Mutations in a minibinder against a Pithovirus RING-type E3 ubiquitin transferase

Target, RING-type E3 ubiquitin transferase from Pithoviruses (possibly one domain): MGKPKMDNPKEDVHFVCVKVGNRLRIRITSLTYSQEANCQFPRAIRKEGRRYTAPASDVTMSSGSNGKFFYRVRKANIKIIEETIKVSKIFEAGNQECVVCMEANYDVVIAPCGHYCMCSVCALTIQRTTGICPICRGGIETLVPRDKIQM

Starting minibinder: MSIDDLFDALLETMKNSGPRDLVERYMDLIRFYLKQRKAGGMSKKQIKRFRKLAKKFFKRIQKYVKKQ

Modelled complex:
């Protein structure tokens, strides 16, 4: 017995928070939906640039009193996409202490070089002063908390 | 060059350098420190001295950044 006819395997709808004037609005980025219609999201989770997913079954189109369409989304099932930064290898400095202040444990990884050697306070200062890794002099594209790194 | 000689050179650098040279020298010192620390070549007294110097160096760098 073969499998039944396959439907489109897409299950999640993707969203982004953008700033329009002084307001934060949620737009769908998935191509089969209206990308101009607003999406109802709790205001507490809106942050410019933030991305989200929800199951397609929880997204419904509605009409507003002005005749424009908007999307309702089941609020309990909205997931915030944390940006996951990949590095090929993490290079720990050792002793768990920040090489700059020598007081705090290191807790951020430098992308793309992978050096794991600074606490977030010192790493931000180094980024703002030189923008390069103190270990290898590679450019700091981003600073990623250790727990957000996928290997 | 001994570890104490390097610390003396760092102190002289702090007296005589602008912010870019100061940061460059400090990055060299961090790499040297990590190498010596892995080799087990630093005493507890030397490690403590390095921590004090590192704090002064970093505070000096932060002051330059704030004045910009």
């Amino acid at each position: 017995m073969g499998k039944p006819k396959m439907d489109n395997p897409k299950e999640d709808v993707h969203f982004v928070c953008v700033k329009v004037g002084n307001r934060l609005r949620i737009r769908i980025t998935s191509l089969t939906y209206s990308q101009e219609a607003n999406c109802q999201f709790p205001r507490a989770i809106r942050k410019e640039g933030r991305r989200y997913t929800a199951p397609a079954s929880d997204v419904t189109m509605s009409s507003g009193s002005n005749g424009k369409f908007f999307y309702r989304v089941r609020k309990a099932n909205i997931k915030i996409i944390e940006e996951t930064i990949k590095v090929s290898k993490i290079f720990e400095a050792g002793n768990q202490e920040c090489v700059v202040c020598m007081e705090a444990n290191y807790d951020v990884v430098i992308a793309p070089c992978g050096h794991y050697c600074m606490c977030s306070v010192c790493a931000l200062t180094i980024q703002r002063t030189t923008g390069i890794c103190p270990i290898c002099r590679g450019g700091i594209e981003t600073l990623v908390p250790r727990d957000k790194i996928q290997m | 060059m001994s570890i104490d000689d390097l610390f003396d050179a760092l102190l002289e650098t702090m007296k005589n350098s602008g912010p870019r040279d100061l940061v460059e020298r400090y990055m060299d010192l961090i790499r040297f420190y990590l190498k010596q620390r892995k080799a087990g070549g630093m005493s507890k007294k030397q490690i403590k001295r390095f921590r004090k110097l590192a704090k002064k160096f970093f505070k000096r760098i932060q002051k330059y950044v704030k004045k910009q």

All structures and effects described here are computed predictions of the interface, not measurements.

Variant 1. R31A is predicted to be tolerated, scoring level with the starting design. Arg31, in binder helix 2, hydrogen-bonds to the backbone of target Pro134 and lies against Ile135, but also sits near the like-charged target Arg137. Alanine makes no lasting contact, and the salt bridge from binder Glu24 to Arg137 disappears. Relief of repulsion may offset these losses. The starting design remains the template for further mutation.

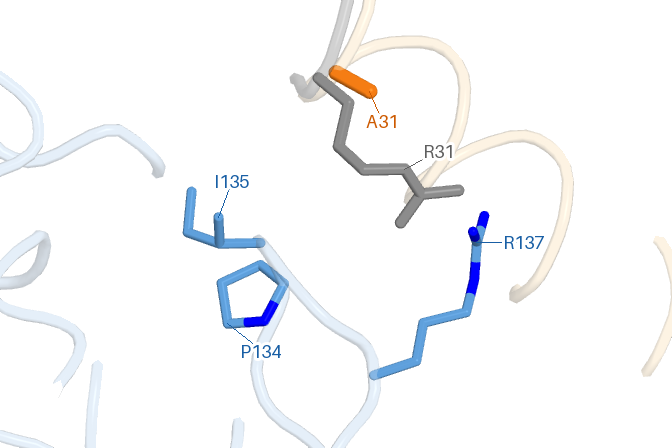
R31A beside target Pro134, Ile135 and Arg137, with the old side chain in gray, the new one in orange and target residues in blue. In every panel, a dashed line is a polar contact in that particular model; the text counts only contacts that most of the models share.

Variant 2. F58R is predicted to bind far better. Phe58, in helix 3, rests on target Val100, Cys122 and Thr125, whereas arginine lies against Cys101. Helix 2 also gains contacts: binder Ile30 with target Val100, Arg31 with Arg137, and Arg37 with the Ala93 backbone through a hydrogen bond. A flexible, positive side chain may suit this site near the acidic target Glu103 and let the binder settle more closely. This variant becomes the template.

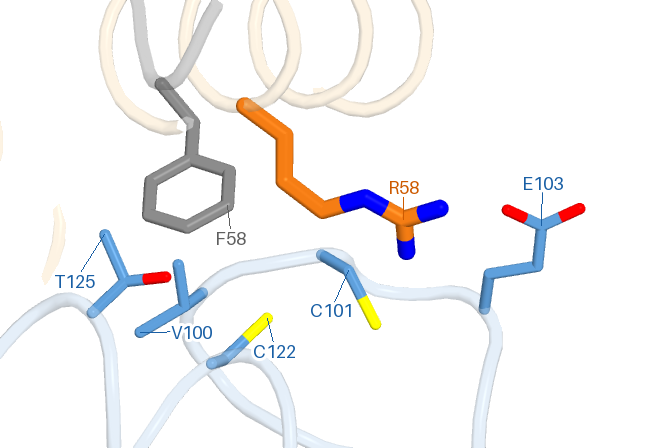
F58R with target Val100, Cys101, Glu103, Cys122 and Thr125.

Variant 3. Y26W+Q62A scores far below the template. In helix 2, tryptophan preserves both the contact of Tyr26 with target Val100 and its hydrogen bond to that backbone. In helix 3, alanine gives up the faint contact of Gln62 with target Val121. Binder Val65 gains target Thr125, but Arg31 loses its bond to Pro134. The larger ring may displace helix 2, although the two mutations cannot be separated. Neither is kept.

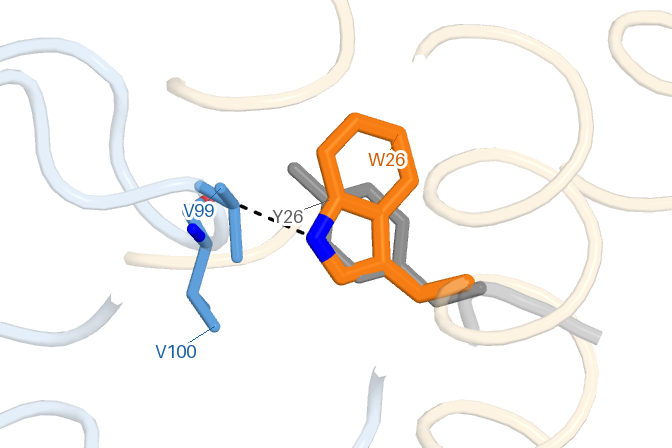
Y26W with target Val99 and Val100.

Variant 4. With L34I, predicted affinity is lower. Leu34 in helix 2 rests against target Val99. Isoleucine holds that contact and adds target Ile135, while binder Arg37 gains a hydrogen bond to Asn95. These additions do not explain the decline. Isoleucine branches next to the backbone, which may fit this helical site less well. The template is unchanged.

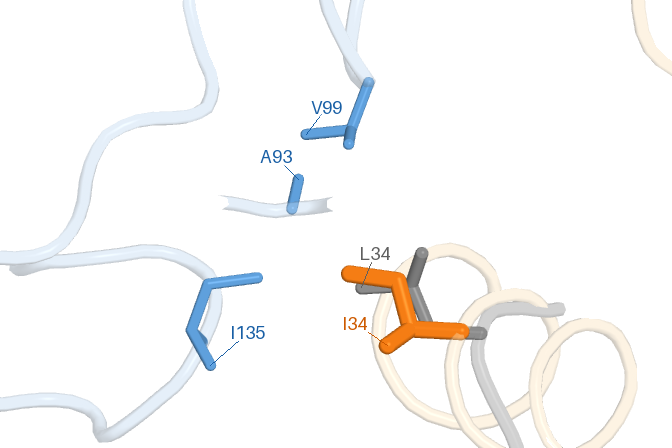
L34I with target Ala93, Val99 and Ile135.

Variant 5. V65L is expected to be a stronger binder. Both valine and leucine, near the end of helix 3, touch target Arg128, so no new partner accounts for the gain. Leucine reaches farther and generally favors helices more than valine, and it may cover the aliphatic part of the arginine better. The mutation joins F58R in the template.

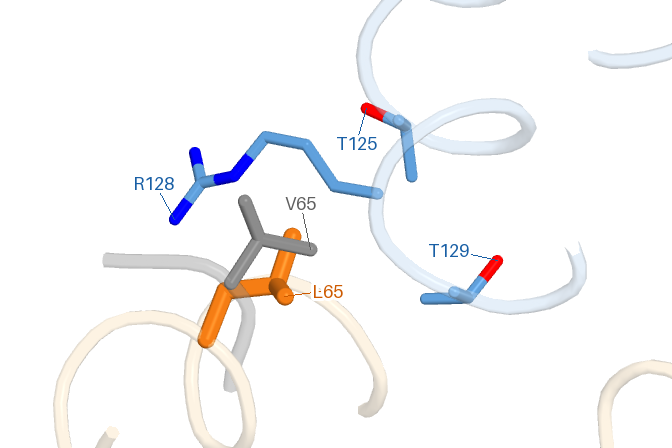
V65L with target Thr125, Arg128 and Thr129.

Variant 6. K38F+F50Y is predicted to be severely damaging. In the template, Lys38 of helix 2 has no persistent contact with the target, and Phe50 of helix 3 rests on target Met102. The mutated binder cannot be placed reliably on the target, so its contacts offer no explanation and neither mutation can be singled out. The pair is discarded.

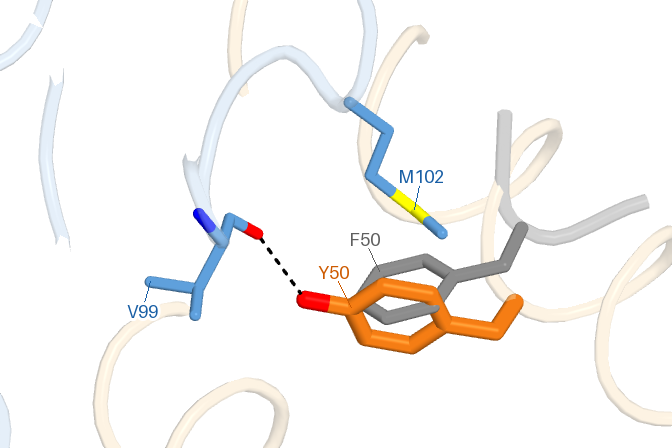
F50Y with target Val99 and Met102.

Variant 7. L34I, now on the template carrying Leu65, scores below it. The contact of Leu34 with target Val99 gives way to a mere grazing of Val99 and Ile135. Binder Ile30 gains target Pro134 and Leu65 gains Thr125, apparently without compensating. As in variant 4, side-chain shape seems to matter beyond hydrophobicity, and leucine stays.

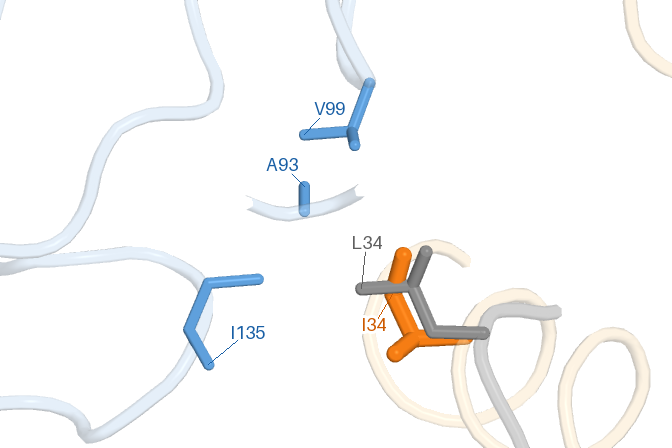
L34I with target Ala93, Val99 and Ile135.

Variant 8. For R20K+R37A, predicted affinity is much lower. Both positions lie in helix 2, where Arg20 brushes target Thr129 and Thr130 and Arg37 hydrogen-bonds to the backbone of target Ala93. Neither replacement engages the target, though binder Leu65 picks up Thr125. Losing the hydrogen bond to the target loop is a plausible cause, but R37A is not tested alone. Both arginines are retained.

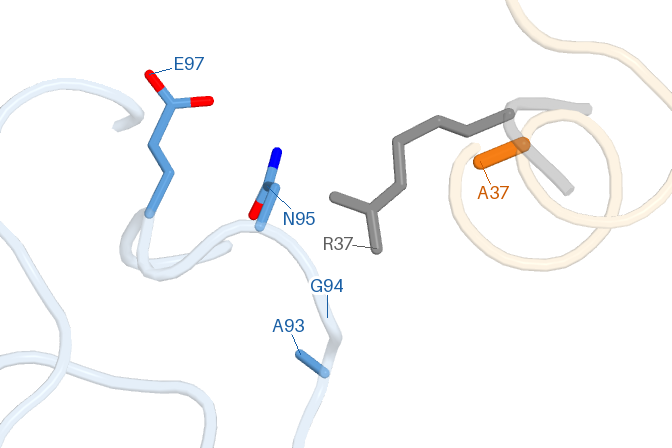
R37A with target Ala93, Gly94, Asn95 and Glu97.

Variant 9. R31E is predicted to bind worse. Glutamate turns the like-charge pairing with target Arg137 into a salt bridge, but forfeits the hydrogen bond to the Pro134 backbone and the packing against Ile135 and Arg137. Binder Met27 also trades target Thr130 for Arg137. Charge complementarity seems insufficient to repay these changes, although the neutral result with alanine on the starting design shows that the arginine contacts are not always needed. The template keeps Arg31.

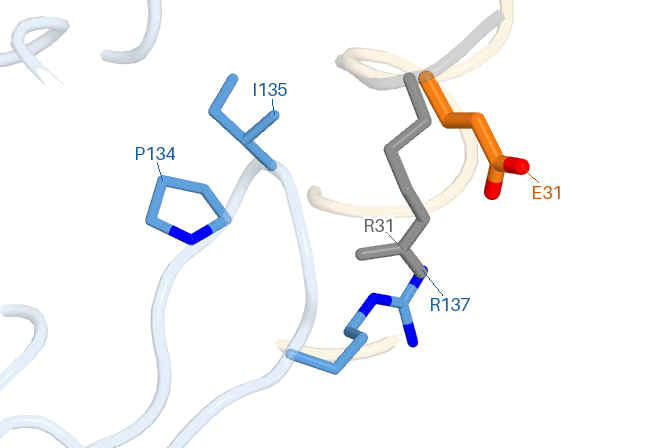
R31E with target Pro134, Ile135 and Arg137.

Variant 10. T13V scores about the same as the template. Neither threonine nor the similarly sized valine forms a stable contact with the target from this position in helix 1, which is consistent with the neutral result. Binder Leu65 loses its contact with target Arg128 at no evident cost. The mutation is not carried forward.

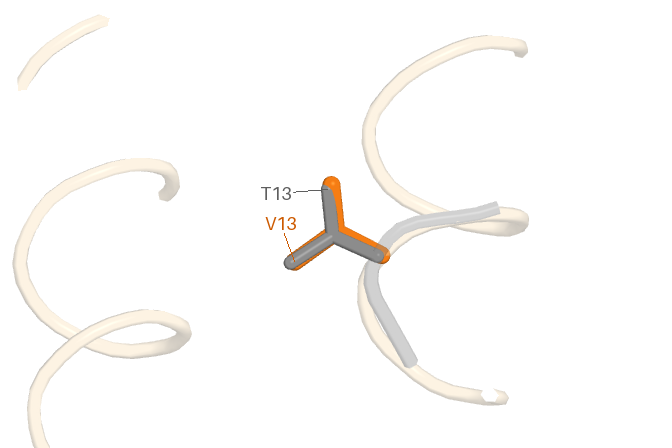
T13V, with no target residue near enough to be drawn.

Variant 11. Y33F is expected to be a weaker binder. Tyr33 in helix 2 sets its ring against target Met102 and hydrogen-bonds to Glu97. Phenylalanine keeps the methionine contact but lacks the hydroxyl that donates to the carboxylate. That missing bond probably explains the decline, despite a new contact between binder Leu65 and target Thr125. Tyrosine is retained.

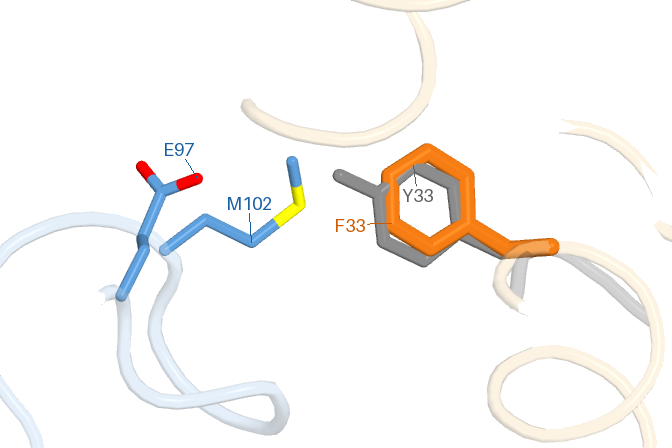
Y33F with target Glu97 and Met102.

Variant 12. R25K+F50Y is predicted to be advantageous. Position 25 in helix 2 has no lasting target contact with either side chain. Tyr50 keeps the contact of Phe50 with target Met102 and adds a hydrogen bond to the Val99 backbone. Binder Ile30 also gains target Pro134, and Arg37 bonds to the Gly94 backbone. The new hydroxyl is a plausible contributor, though its effect is not isolated. Since F50Y is accommodated here, the loss in variant 6 more likely involves K38F, alone or in combination. R25K and F50Y both enter the template.

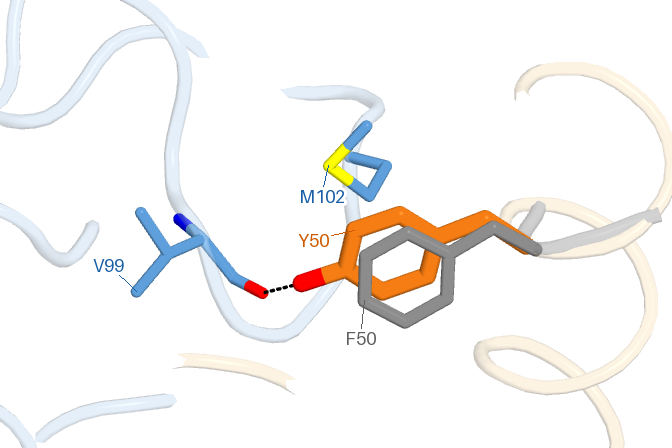
F50Y with target Val99 and Met102.

Variant 13. L34I+A54V is predicted to bind much worse. Ile34 touches target Pro134 and Ile135 as well as Val99, while in helix 3 the change from alanine to valine moves the contact from target Cys101 to Val100. Binder Tyr33 gains target Val99, Ile47 gains Met102, and Tyr50 bonds to the Val100 backbone. Meanwhile, binder Tyr26 loses its bond to that backbone, Val23 loses Thr130, and Met27 loses Ile132. The two branched residues may shift the binder away from the start of helix 2, but their shares are unresolved. Neither is adopted.

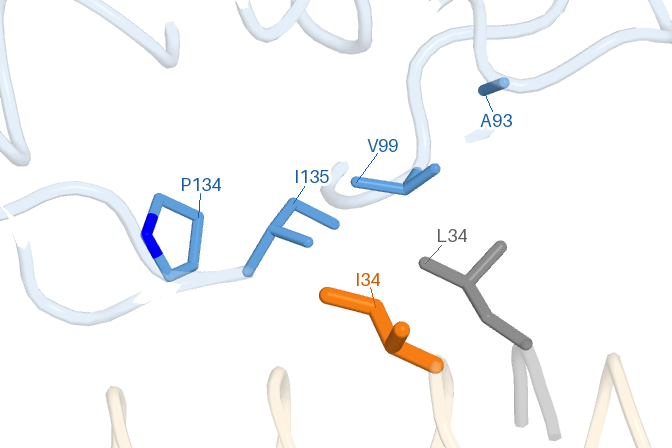
L34I with target Ala93, Val99, Pro134 and Ile135.

Variant 14. Y33F, applied to the template carrying Tyr50, scores far below it. The ring again stays against target Met102 while the hydrogen bond to Glu97 is lost, and binder Arg37 no longer rests against Gly94. Together with variant 11, this suggests that the hydroxyl helps secure the acidic target loop. Tyr33 stays.

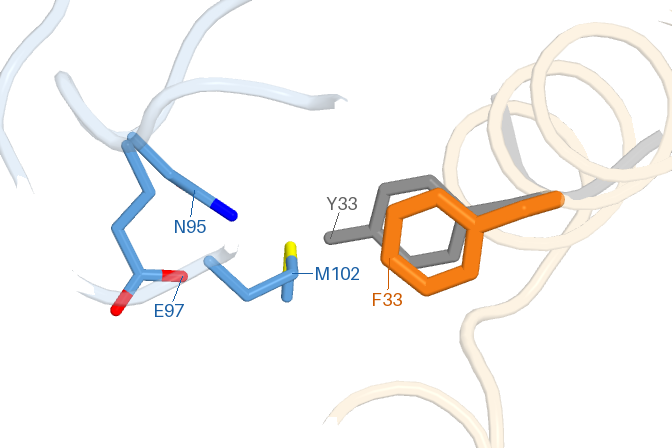
Y33F with target Asn95, Glu97 and Met102.

Variant 15. L34I+I47K is expected to be a much weaker binder. Ile34 adds target Ile135 to its Val99 contact, and position 47 in helix 3 only skims target Met102 as either isoleucine or lysine. Binder Arg37 gains a hydrogen bond to target Asn95, but Tyr26 loses its bond to Val100, Met27 loses Ile126, and Arg31 loses Ile135. Helix 2 appears to sit less well, and the role of the lysine is uncertain. The template is unchanged.

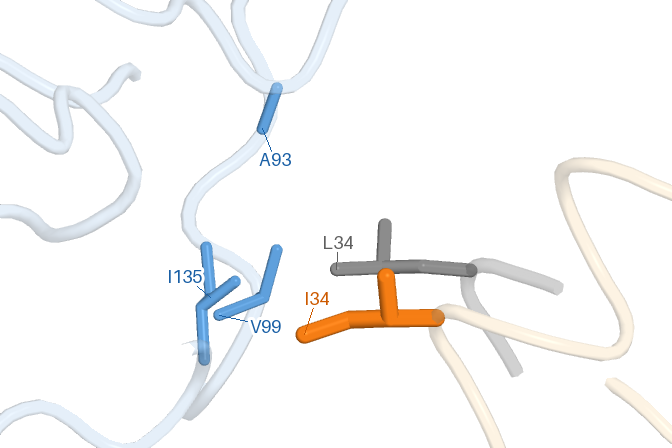
L34I with target Ala93, Val99 and Ile135.

Variant 16. Predicted affinity is lower with R31K. Lysine only grazes target Pro134 and Ile135, without the backbone hydrogen bond that arginine makes, and binder Ile30 loses Pro134. Like glutamate, lysine may be a poor substitute for the long, flat guanidinium-bearing side chain in these later templates, even though it preserves the charge. Arg31 is kept.

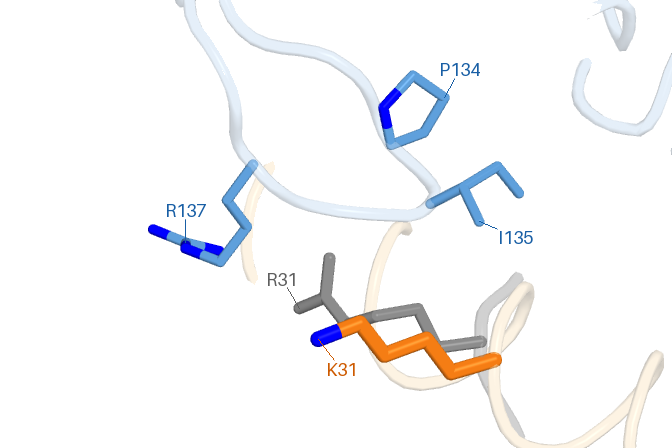
R31K with target Pro134, Ile135 and Arg137.

Variant 17. V23A is predicted to be strongly damaging. Val23, early in helix 2, spans target Thr129 and Thr130, whereas alanine reaches only Thr129. Binder Ile61 gains Thr129, but contacts are lost along helix 2: binder Met27 with target Ile126, Arg31 with Ile135, and Arg37 with Gly94. The bulk of valine probably helps seat the whole helix, and it remains in the template.

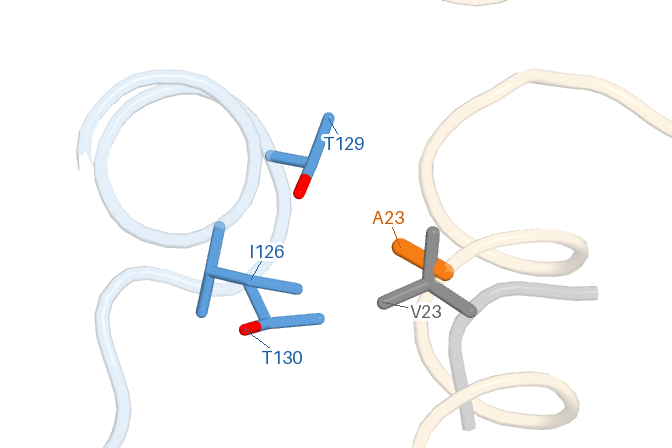
V23A with target Ile126, Thr129 and Thr130.

Variant 18. Y26R+I47K is predicted to bind far worse. Arg26 hydrogen-bonds to target Thr125 and Thr129, abandoning both the packing and the backbone bond that tyrosine makes with Val100. Lys47, like Ile47, has only marginal contact with target Met102. Binder Met27, Ile30 and Arg31 lose target Ile126, Pro134 and Ile135, respectively. A charged residue may disturb this largely nonpolar patch, but I47K could also contribute. Both mutations are dropped.

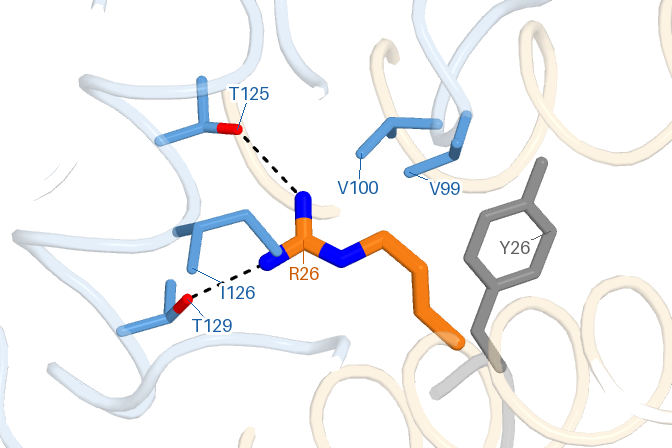
Y26R with target Val99, Val100, Thr125, Ile126 and Thr129.

Variant 19. L34I alone scores far below the current template. Isoleucine still touches target Val99, but binder Arg37, a turn farther along helix 2, loses both its hydrogen bond and its packing with Gly94. The contacts differ among the isoleucine variants while the decline recurs, which points to a poorer fit of this side chain. L34I could therefore account for much of the loss in variants 13 and 15. Leu34 is retained.

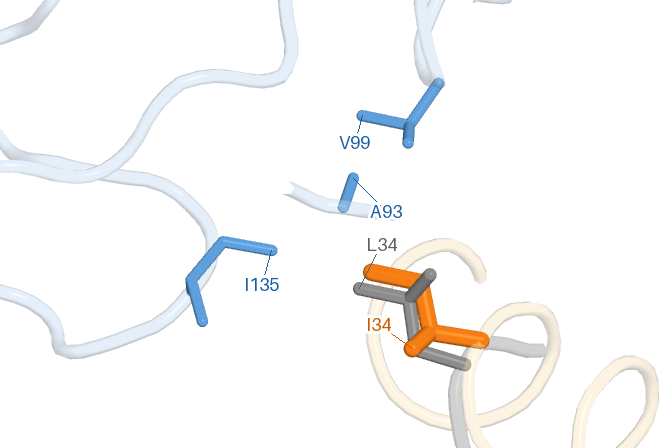
L34I with target Ala93, Val99 and Ile135.

The best design is variant 12, which carries R25K+F50Y+F58R+V65L. It has a confidently modelled interface and is predicted to bind far better than the starting design.

Final minibinder: MSIDDLFDALLETMKNSGPRDLVEKYMDLIRFYLKQRKAGGMSKKQIKRYRKLAKKFRKRIQKYLKKQ

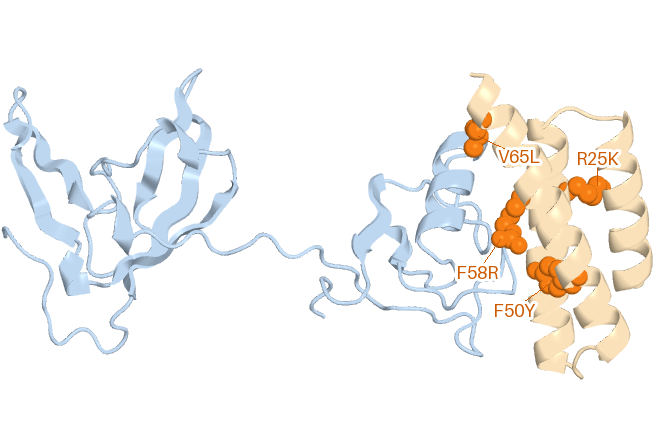
The final complex, with the target in pale blue, the binder in pale orange and side chains that differ from the start as orange spheres.

The predictions favor a binder that covers the target's nonpolar loop residues and surrounds them with hydrogen bonds, many to the backbone. In helix 2, Val23, Met27, Ile30 and Leu34 supply the nonpolar face, meeting target Val99, Ile126, Thr129, Thr130, Ile132 and Pro134. Tyrosines provide both a ring and a hydrogen-bond donor at binder positions 26, 33 and 50, bonding to target Val100, Glu97 and Val99, respectively. The evidence for the hydroxyl is clearest at position 33.

Long, positive side chains are favored along the target loops. Binder Arg31 and Arg37 bond to the backbone at Pro134 and at Ala93 and Gly94, while Arg51 pairs with Glu97. Arg58, from the mutation with the largest predicted gain, lies against target Cys101 and forms a salt bridge with Glu103 in the final model. At the edges, binder Glu24 pairs with target Arg137, and leucine is preferred to valine at position 65, beside Arg128 and Thr129.

The predictions disfavor isoleucine at binder position 34, alanine at 23, phenylalanine at 33, and lysine or glutamate at 31. Replacing Tyr26, Arg37, Lys38 or Ala54 also warrants caution, although these changes appear only alongside other mutations. An added contact or salt bridge is no guarantee of higher predicted affinity, particularly when helix 2 loses contacts elsewhere.